Binder replacements against a bacterial lipocalin-domain protein

The target is a bacterial lipocalin/cytosolic fatty-acid binding domain-containing protein: MSTHSLSIFNGWFLLILSMIPAFSFAQSPQTVPYVDLEKYAGKWFEIASFPKWFQRNCTETTAQYTLTAKGCVIVENRCICDTLTRKESYIKGKAWVVKESGNAKLKVQFFWPFTGKYWIIALADDYSYAVVGHPNKKSLWILSRTPKMDEALYQQILVKIKEQGFEVEKLKRTKQSP

The starting design is a 74-residue minibinder: MSLQEPLMQMFRGLLVVAQMVKNGELDAEQRALVRKTVKELDEKYGPYSKFNMFEWFLEFLEEEEEEEEEEEEQ

Structure prediction before any mutation:
Amino acid sequence: MSTHSLSIFNGWFLLILSMIPAFSFAQSPQTVPYVDLEKYAGKWFEIASFPKWFQRNCTETTAQYTLTAKGCVIVENRCICDTLTRKESYIKGKAWVVKESGNAKLKVQFFWPFTGKYWIIALADDYSYAVVGHPNKKSLWILSRTPKMDEALYQQILVKIKEQGFEVEKLKRTKQSP
Amino acid sequence: MSLQEPLMQMFRGLLVVAQMVKNGELDAEQRALVRKTVKELDEKYGPYSKFNMFEWFLEFLEEEEEEEEEEEEQ
């Protein structure tokens, strides 16, 4: 038995073990290290999200984020909930950053005093797209500055968020305006 | 602005909370707070509403507890 064989076996075992447990037991998705809230503000189109129990037929879904002087964020979500009448669904809420999260973890509130977790897990360098999720991986949104996203880019984003443990096959593509 | 818009905002906010419950985003303590808050709102504003969204939401919470008990038995 050569020392070369034992060395190779130990290295492979440690790599496999460390990768498998880390991937299988990843507790929370990783957020981006820093978000410039002024650049993040403005309008976002929803490209895809996990289906909502109550509003499964929303189209043209958008979010508008407005940074205030007091440091909280006004959140305005809109969609078309009836294609025949084109009735708009609108909700306003607020968000604020979690301290020392690089502005990448926010709490969002639409009904006092309850908050939801808003974690930015991917963000383009030019802020052209973002991916937002809940740490329990049951909520996920893919956002873009434009109503359409290049398909190759979309598939690259899916690989990233699947590696974070999200069930990307549950995503429903959001119908946006032409 | 009419009173209908603030009421619709409140209802849509309750729907957001209901989705959070469906997704397991609230622990038992947070659910108890939700139930307490909605009961207080029902007592205060329920008589002024043609659709009692608070009673609807409390029934939703009860149904979710029944589903969780069934899933734990499986």

All structures and binding outcomes here are computed predictions, and none has been measured.

The binder with Q30->L + W56->H is predicted to fall far short of the baseline, the best design so far, which is still the starting sequence. Binder Q30 only grazes target F114, whereas W56 in helix 3 packs against target F54. The candidate cannot be placed reliably, but a smaller, more polar histidine may cover that phenyl ring poorly.

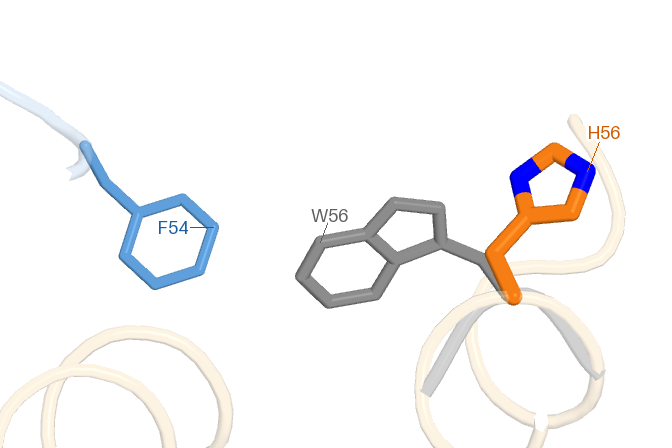
W56->H overlaid on the baseline pose near target F54, with the old side chain gray, the new one orange and the target blue. Only one of the repeated predictions is pictured each time, with dashes for its possible hydrogen bonds; a bond that most other predictions lack is treated as absent in the text.

E5->D + M20->F likely makes the binder looser than the baseline. Both sit in helix 1, where E5 has no lasting contact and M20 lies against target G116. No trustworthy pose emerges; perhaps a rigid ring fits against the glycine backbone less easily than flexible methionine.

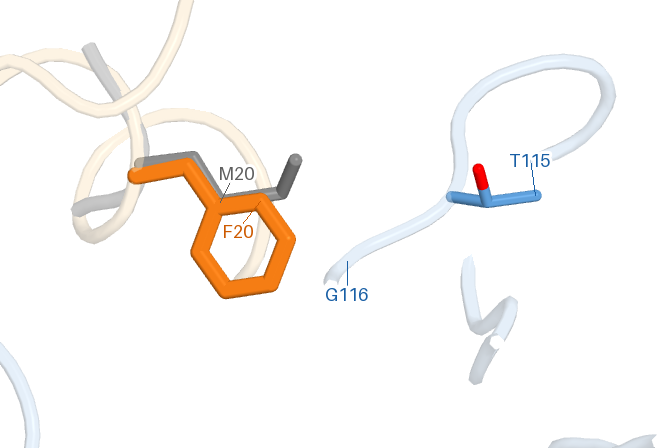
M20->F overlaid on the baseline pose beside target T115 and G116.

By the model's reckoning, the Q9->M + E25->Q variant is a weaker binder than the baseline. Binder Q9 hydrogen-bonds to the backbone of target Y90 and K92, and loop residue E25 to target S139. Methionine cannot reproduce the glutamine's bonds, though with the pose uncertain, losing E25's charge could matter too.

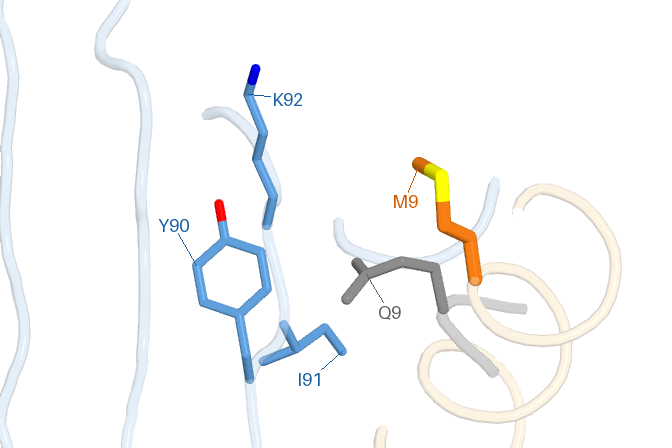
Q9->M overlaid on the baseline pose beside target Y90, I91 and K92.

The binder with R12->L is predicted to outbind the baseline, and takes its place. In helix 1, the arginine lies across target S89 and I91 and hydrogen-bonds to the Y90 backbone. Leucine keeps only the I91 packing, which suggests that a nonpolar partner for this isoleucine is worth more than the bond.

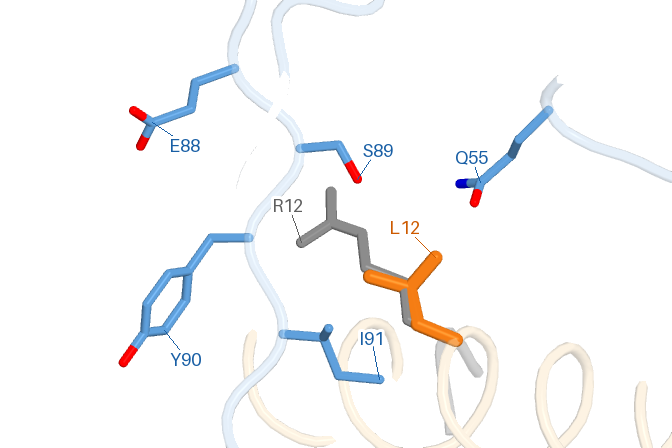
R12->L beside target S89, Y90 and I91.

Q9->D + A18->F likely loosens binding relative to the new baseline. The shorter aspartate loses the glutamine's backbone bonds to target Y90 and K92. In helix 1, F18 packs on target W53, which alanine only brushes, but binder K22 and F60 lose that ring. Other contacts shift too, so the new aromatic may simply be displacing existing partners.

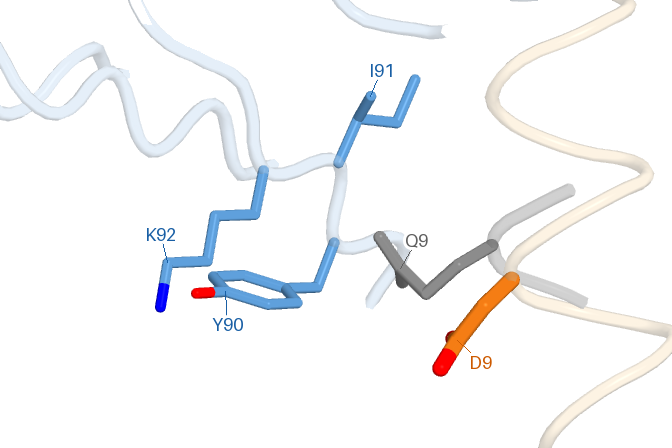
Q9->D beside target Y90, I91 and K92.

The model rates the L14->M + E25->D variant a weaker binder than the baseline. M14 in helix 1 packs on target F111 as leucine does, while D25 trades the hydrogen bond to target S139 for bonds to H134 and N136. These contacts offer no clear reason for the decline.

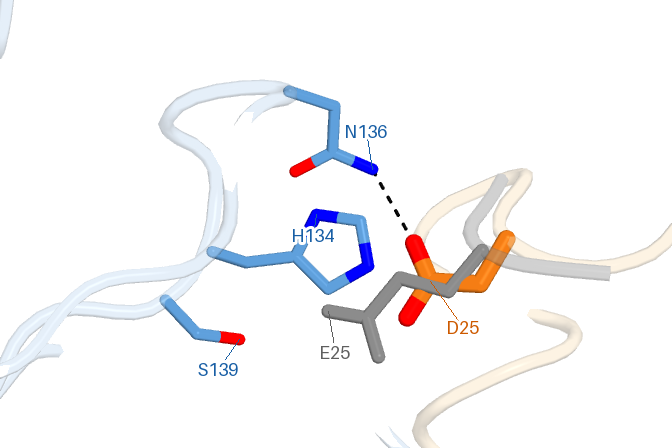
E25->D among target H134, N136 and S139.

The binder with L12->M is expected to roughly match the baseline, so leucine stays. Methionine also packs on target I91, although binder Q9 loses its bond to the Y90 backbone. Either medium-sized nonpolar side chain seems to serve here.

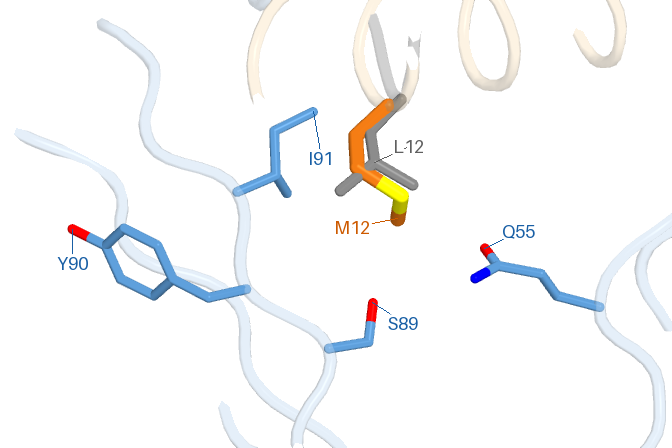
L12->M beside target S89, Y90 and I91.

L14->E + L15->E likely makes the binder far looser than the baseline. These helix 1 leucines pack on target F111 and F54, respectively. The candidate finds no dependable pose, plausibly because covering phenyl rings with carboxylates means stripping water from charges that get nothing in return.

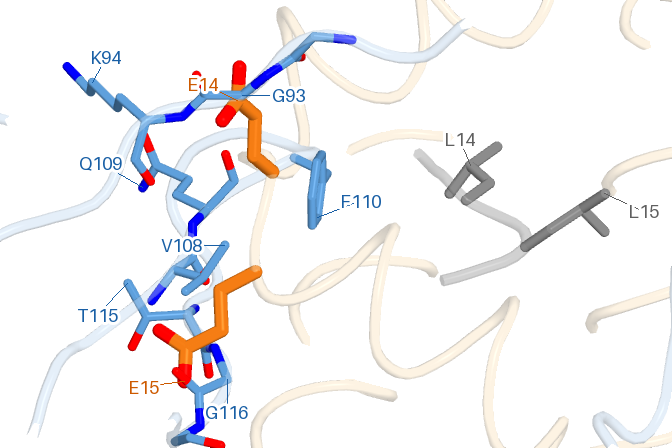
L14->E + L15->E overlaid on the baseline pose, with target residues including K92, F110 and K117.

By the model's reckoning, the L12->F + M20->I variant is much weaker than the baseline. Its placement is uncertain, leaving the old contacts with target I91 and G116 in doubt. Phenylalanine may be too bulky where leucine and methionine fit, or isoleucine, branched near the backbone, may sit badly at position 20.

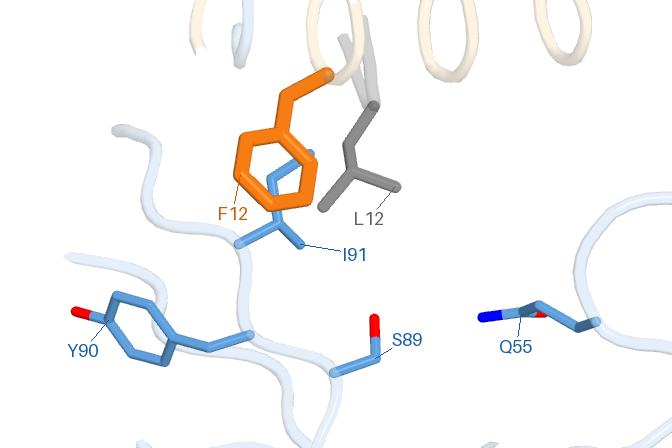
L12->F near target S89, Y90 and I91.

The binder with V16->K + K22->T is predicted to underperform the baseline badly. In helix 1, V16 packs on target F110 and K22 on W53. With no reliable pose, I can only infer that one replacement brings charge into a nonpolar contact while the other removes the long chain that lies against the indole.

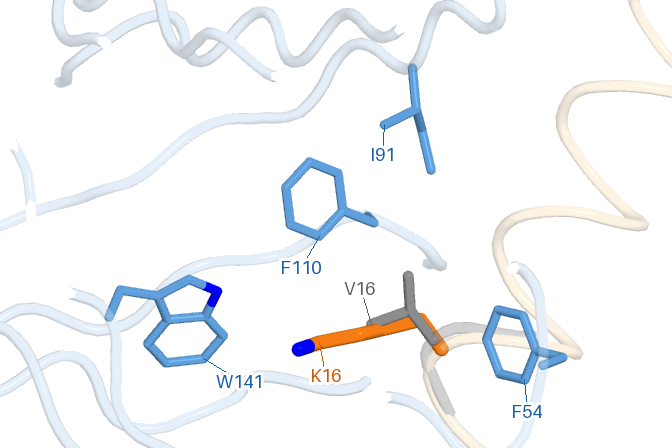
V16->K overlaid on the baseline pose among target F54, I91, F110 and W141.

G13->W likely leaves the binder far looser than the baseline. This helix 1 glycine sits just within reach of target I91, F110 and F111, and with tryptophan the model cannot settle on a pose. Glycine's sparse contacts probably mark a spot where the helix comes too close to admit a large side chain.

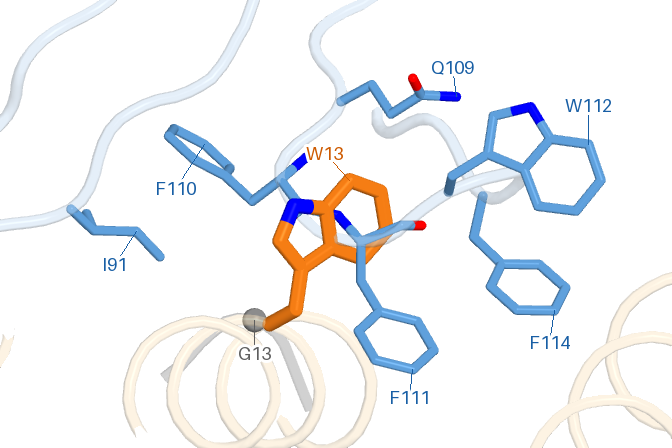
G13->W overlaid on the baseline pose among target I91, F110 and F111.

In the model, the K22->Q variant is a much weaker binder than the baseline. Glutamine still packs on target W53 and even hydrogen-bonds to it, so the contacts do not explain the drop. Lysine may offer a cation-pi attraction to the indole, which both glutamine and the earlier threonine lack.

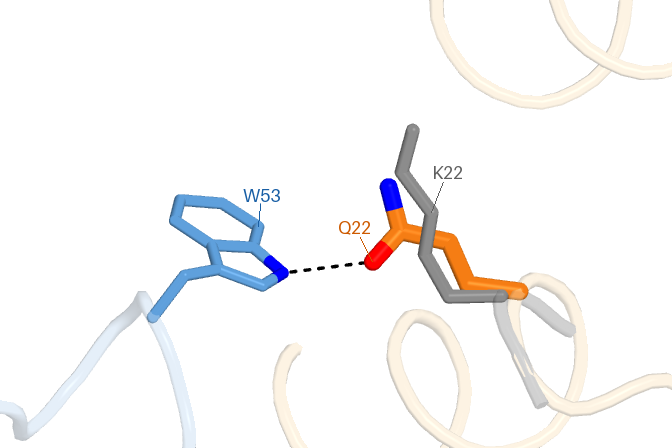
K22->Q beside target W53.

The binder with P6->K + W56->F is predicted to outbind the baseline, and both replacements carry forward. In this baseline W56 only skims target W53, whereas F56 packs on F54; binder M20 and T37 also gain target T115 and F111, respectively. A compact nonpolar ring may suit F54 better than tryptophan or histidine. Position 6 makes no steady contact, but removing proline could stabilize helix 1, so the credit cannot be assigned.

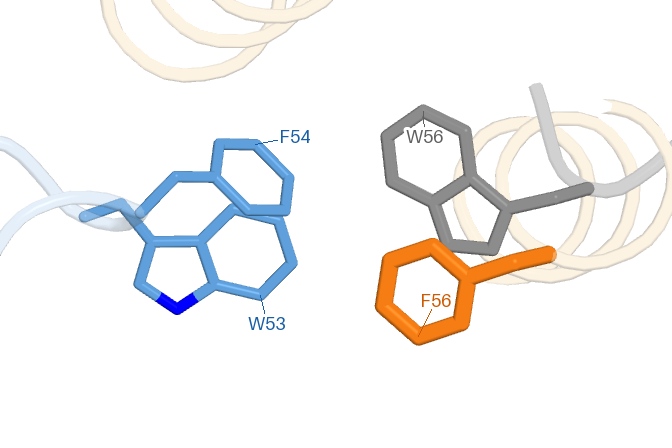
W56->F beside target W53 and F54.

L14->Y likely gives a looser binder than the baseline. Tyrosine still packs on target F111, and a few neighbors gain contacts, but binder M10 loses F111, L33 loses F114 and Q9 loses its Y90 bond. The larger ring seems to unsettle the packing that leucine allows.

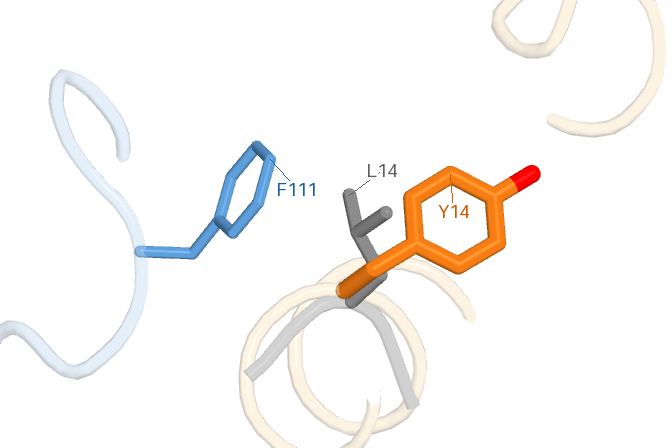
L14->Y against target F111.

By the model's reckoning, the T37->I + F51->P variant binds more strongly than the baseline, which it now replaces. In helix 2, T37 packs only on target F111, while I37 extends to P113 and F114. Binder V17 gains F111, though M20 loses T115 and G116. Exchanging a hydroxyl for hydrocarbon plausibly suits this greasy loop, but P51, away from the interface, could contribute by stiffening its own loop.

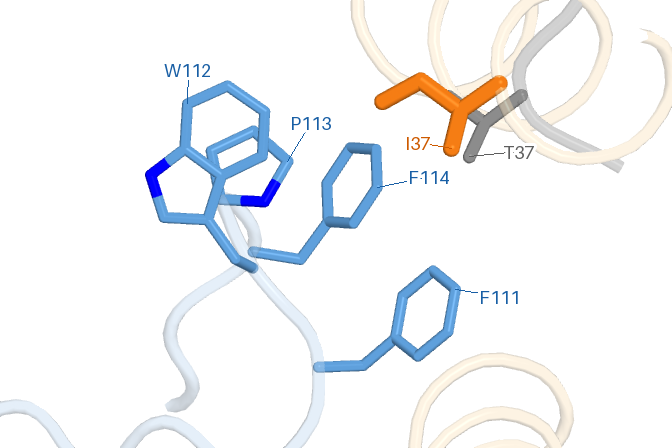
T37->I beside target F111, W112, P113 and F114.

The binder with L15->E + L41->K is predicted to trail the baseline by a wide margin. L15 packs on target F54, and L41 in helix 2 on F111. No convincing pose results, as in the earlier candidate carrying E15. Charge against these rings is the probable trouble, though neither replacement is tested alone.

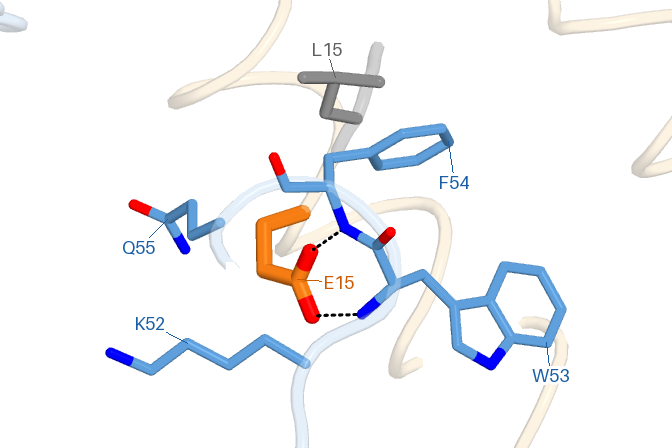
L15->E overlaid on the baseline pose near target K52, W53 and F54.

V34->L + L61->F likely makes the binder tighter than the baseline, and both are kept. Like valine, L34 in helix 2 packs on target F114, perhaps more snugly given its longer reach, and binder M20 regains target T115. Position 61 in helix 3 stays clear of the target, so any effect of F61 is presumably through the binder's fold.

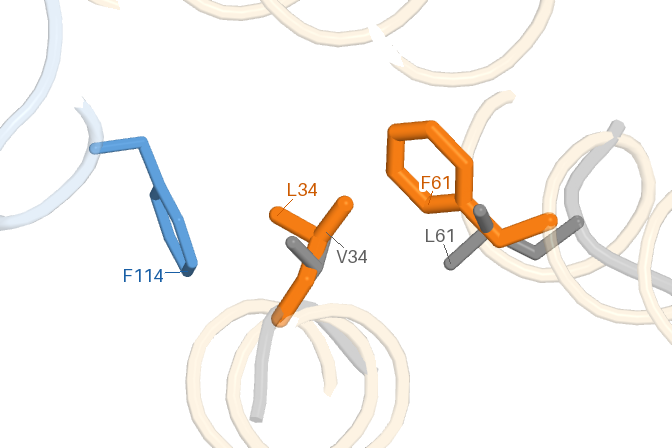
V34->L + L61->F, with target F114.

The model finds the E40->K variant about as good a binder as the baseline, which stays unchanged. Neither side chain at this helix 2 position keeps in touch with the target, which probably explains why reversing the charge matters little, even though binder A18 loses target F54.

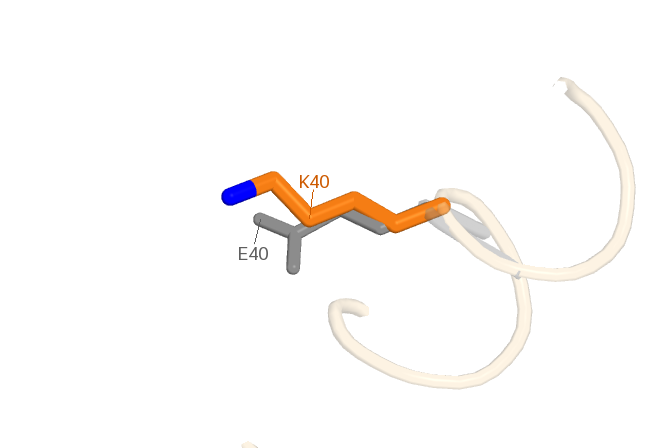
E40->K, with no target residue near enough to draw.

The best design overall carries P6->K + R12->L + V34->L + T37->I + F51->P + W56->F + L61->F. It is predicted to bind far better than the start, with a confidently modelled interface: MSLQEKLMQMFLGLLVVAQMVKNGELDAEQRALLRKIVKELDEKYGPYSKPNMFEFFLEFFEEEEEEEEEEEEQ

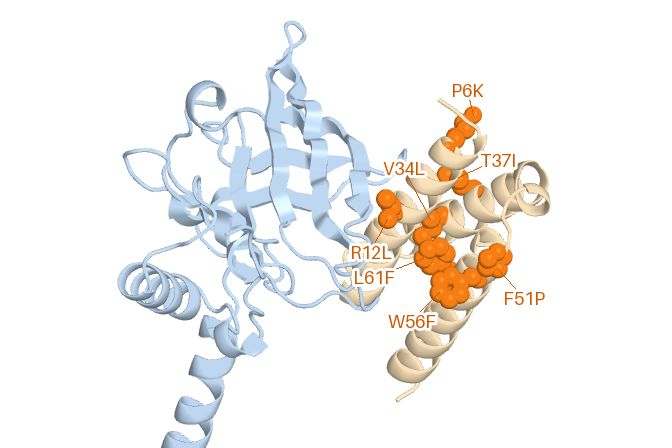
The final complex, with the target pale blue, the binder pale orange and side chains changed from the start as orange spheres.

The predictions favor a binder that covers this target's aromatic loops with well-fitted nonpolar side chains. Target F110, F111 and F114 take aliphatic partners: binder L14, V16 and V17 from helix 1, and L33, L34, I37 and L41 from helix 2. Target F54 takes binder L15, A18 and F56, while W53 takes F60 and K22, where lysine is clearly preferred to glutamine. Target I91 favors leucine or methionine at binder position 12, with glycine leaving room at 13.

Around that core, the favored designs keep binder Q9 bonded to the backbone of target Y90 and K92, Q19 to the W53 backbone, and N23 to N136 and S139, with M20 against T115 and G116 and E25 against H134. Many of these preferences rest on paired replacements or on positions never varied. With that caution, the predictions argue against charge at binder positions 14, 15, 16 and 41, against large rings at 12, 13, 14, 18 and 20, and against assuming that an added hydrogen bond means tighter binding.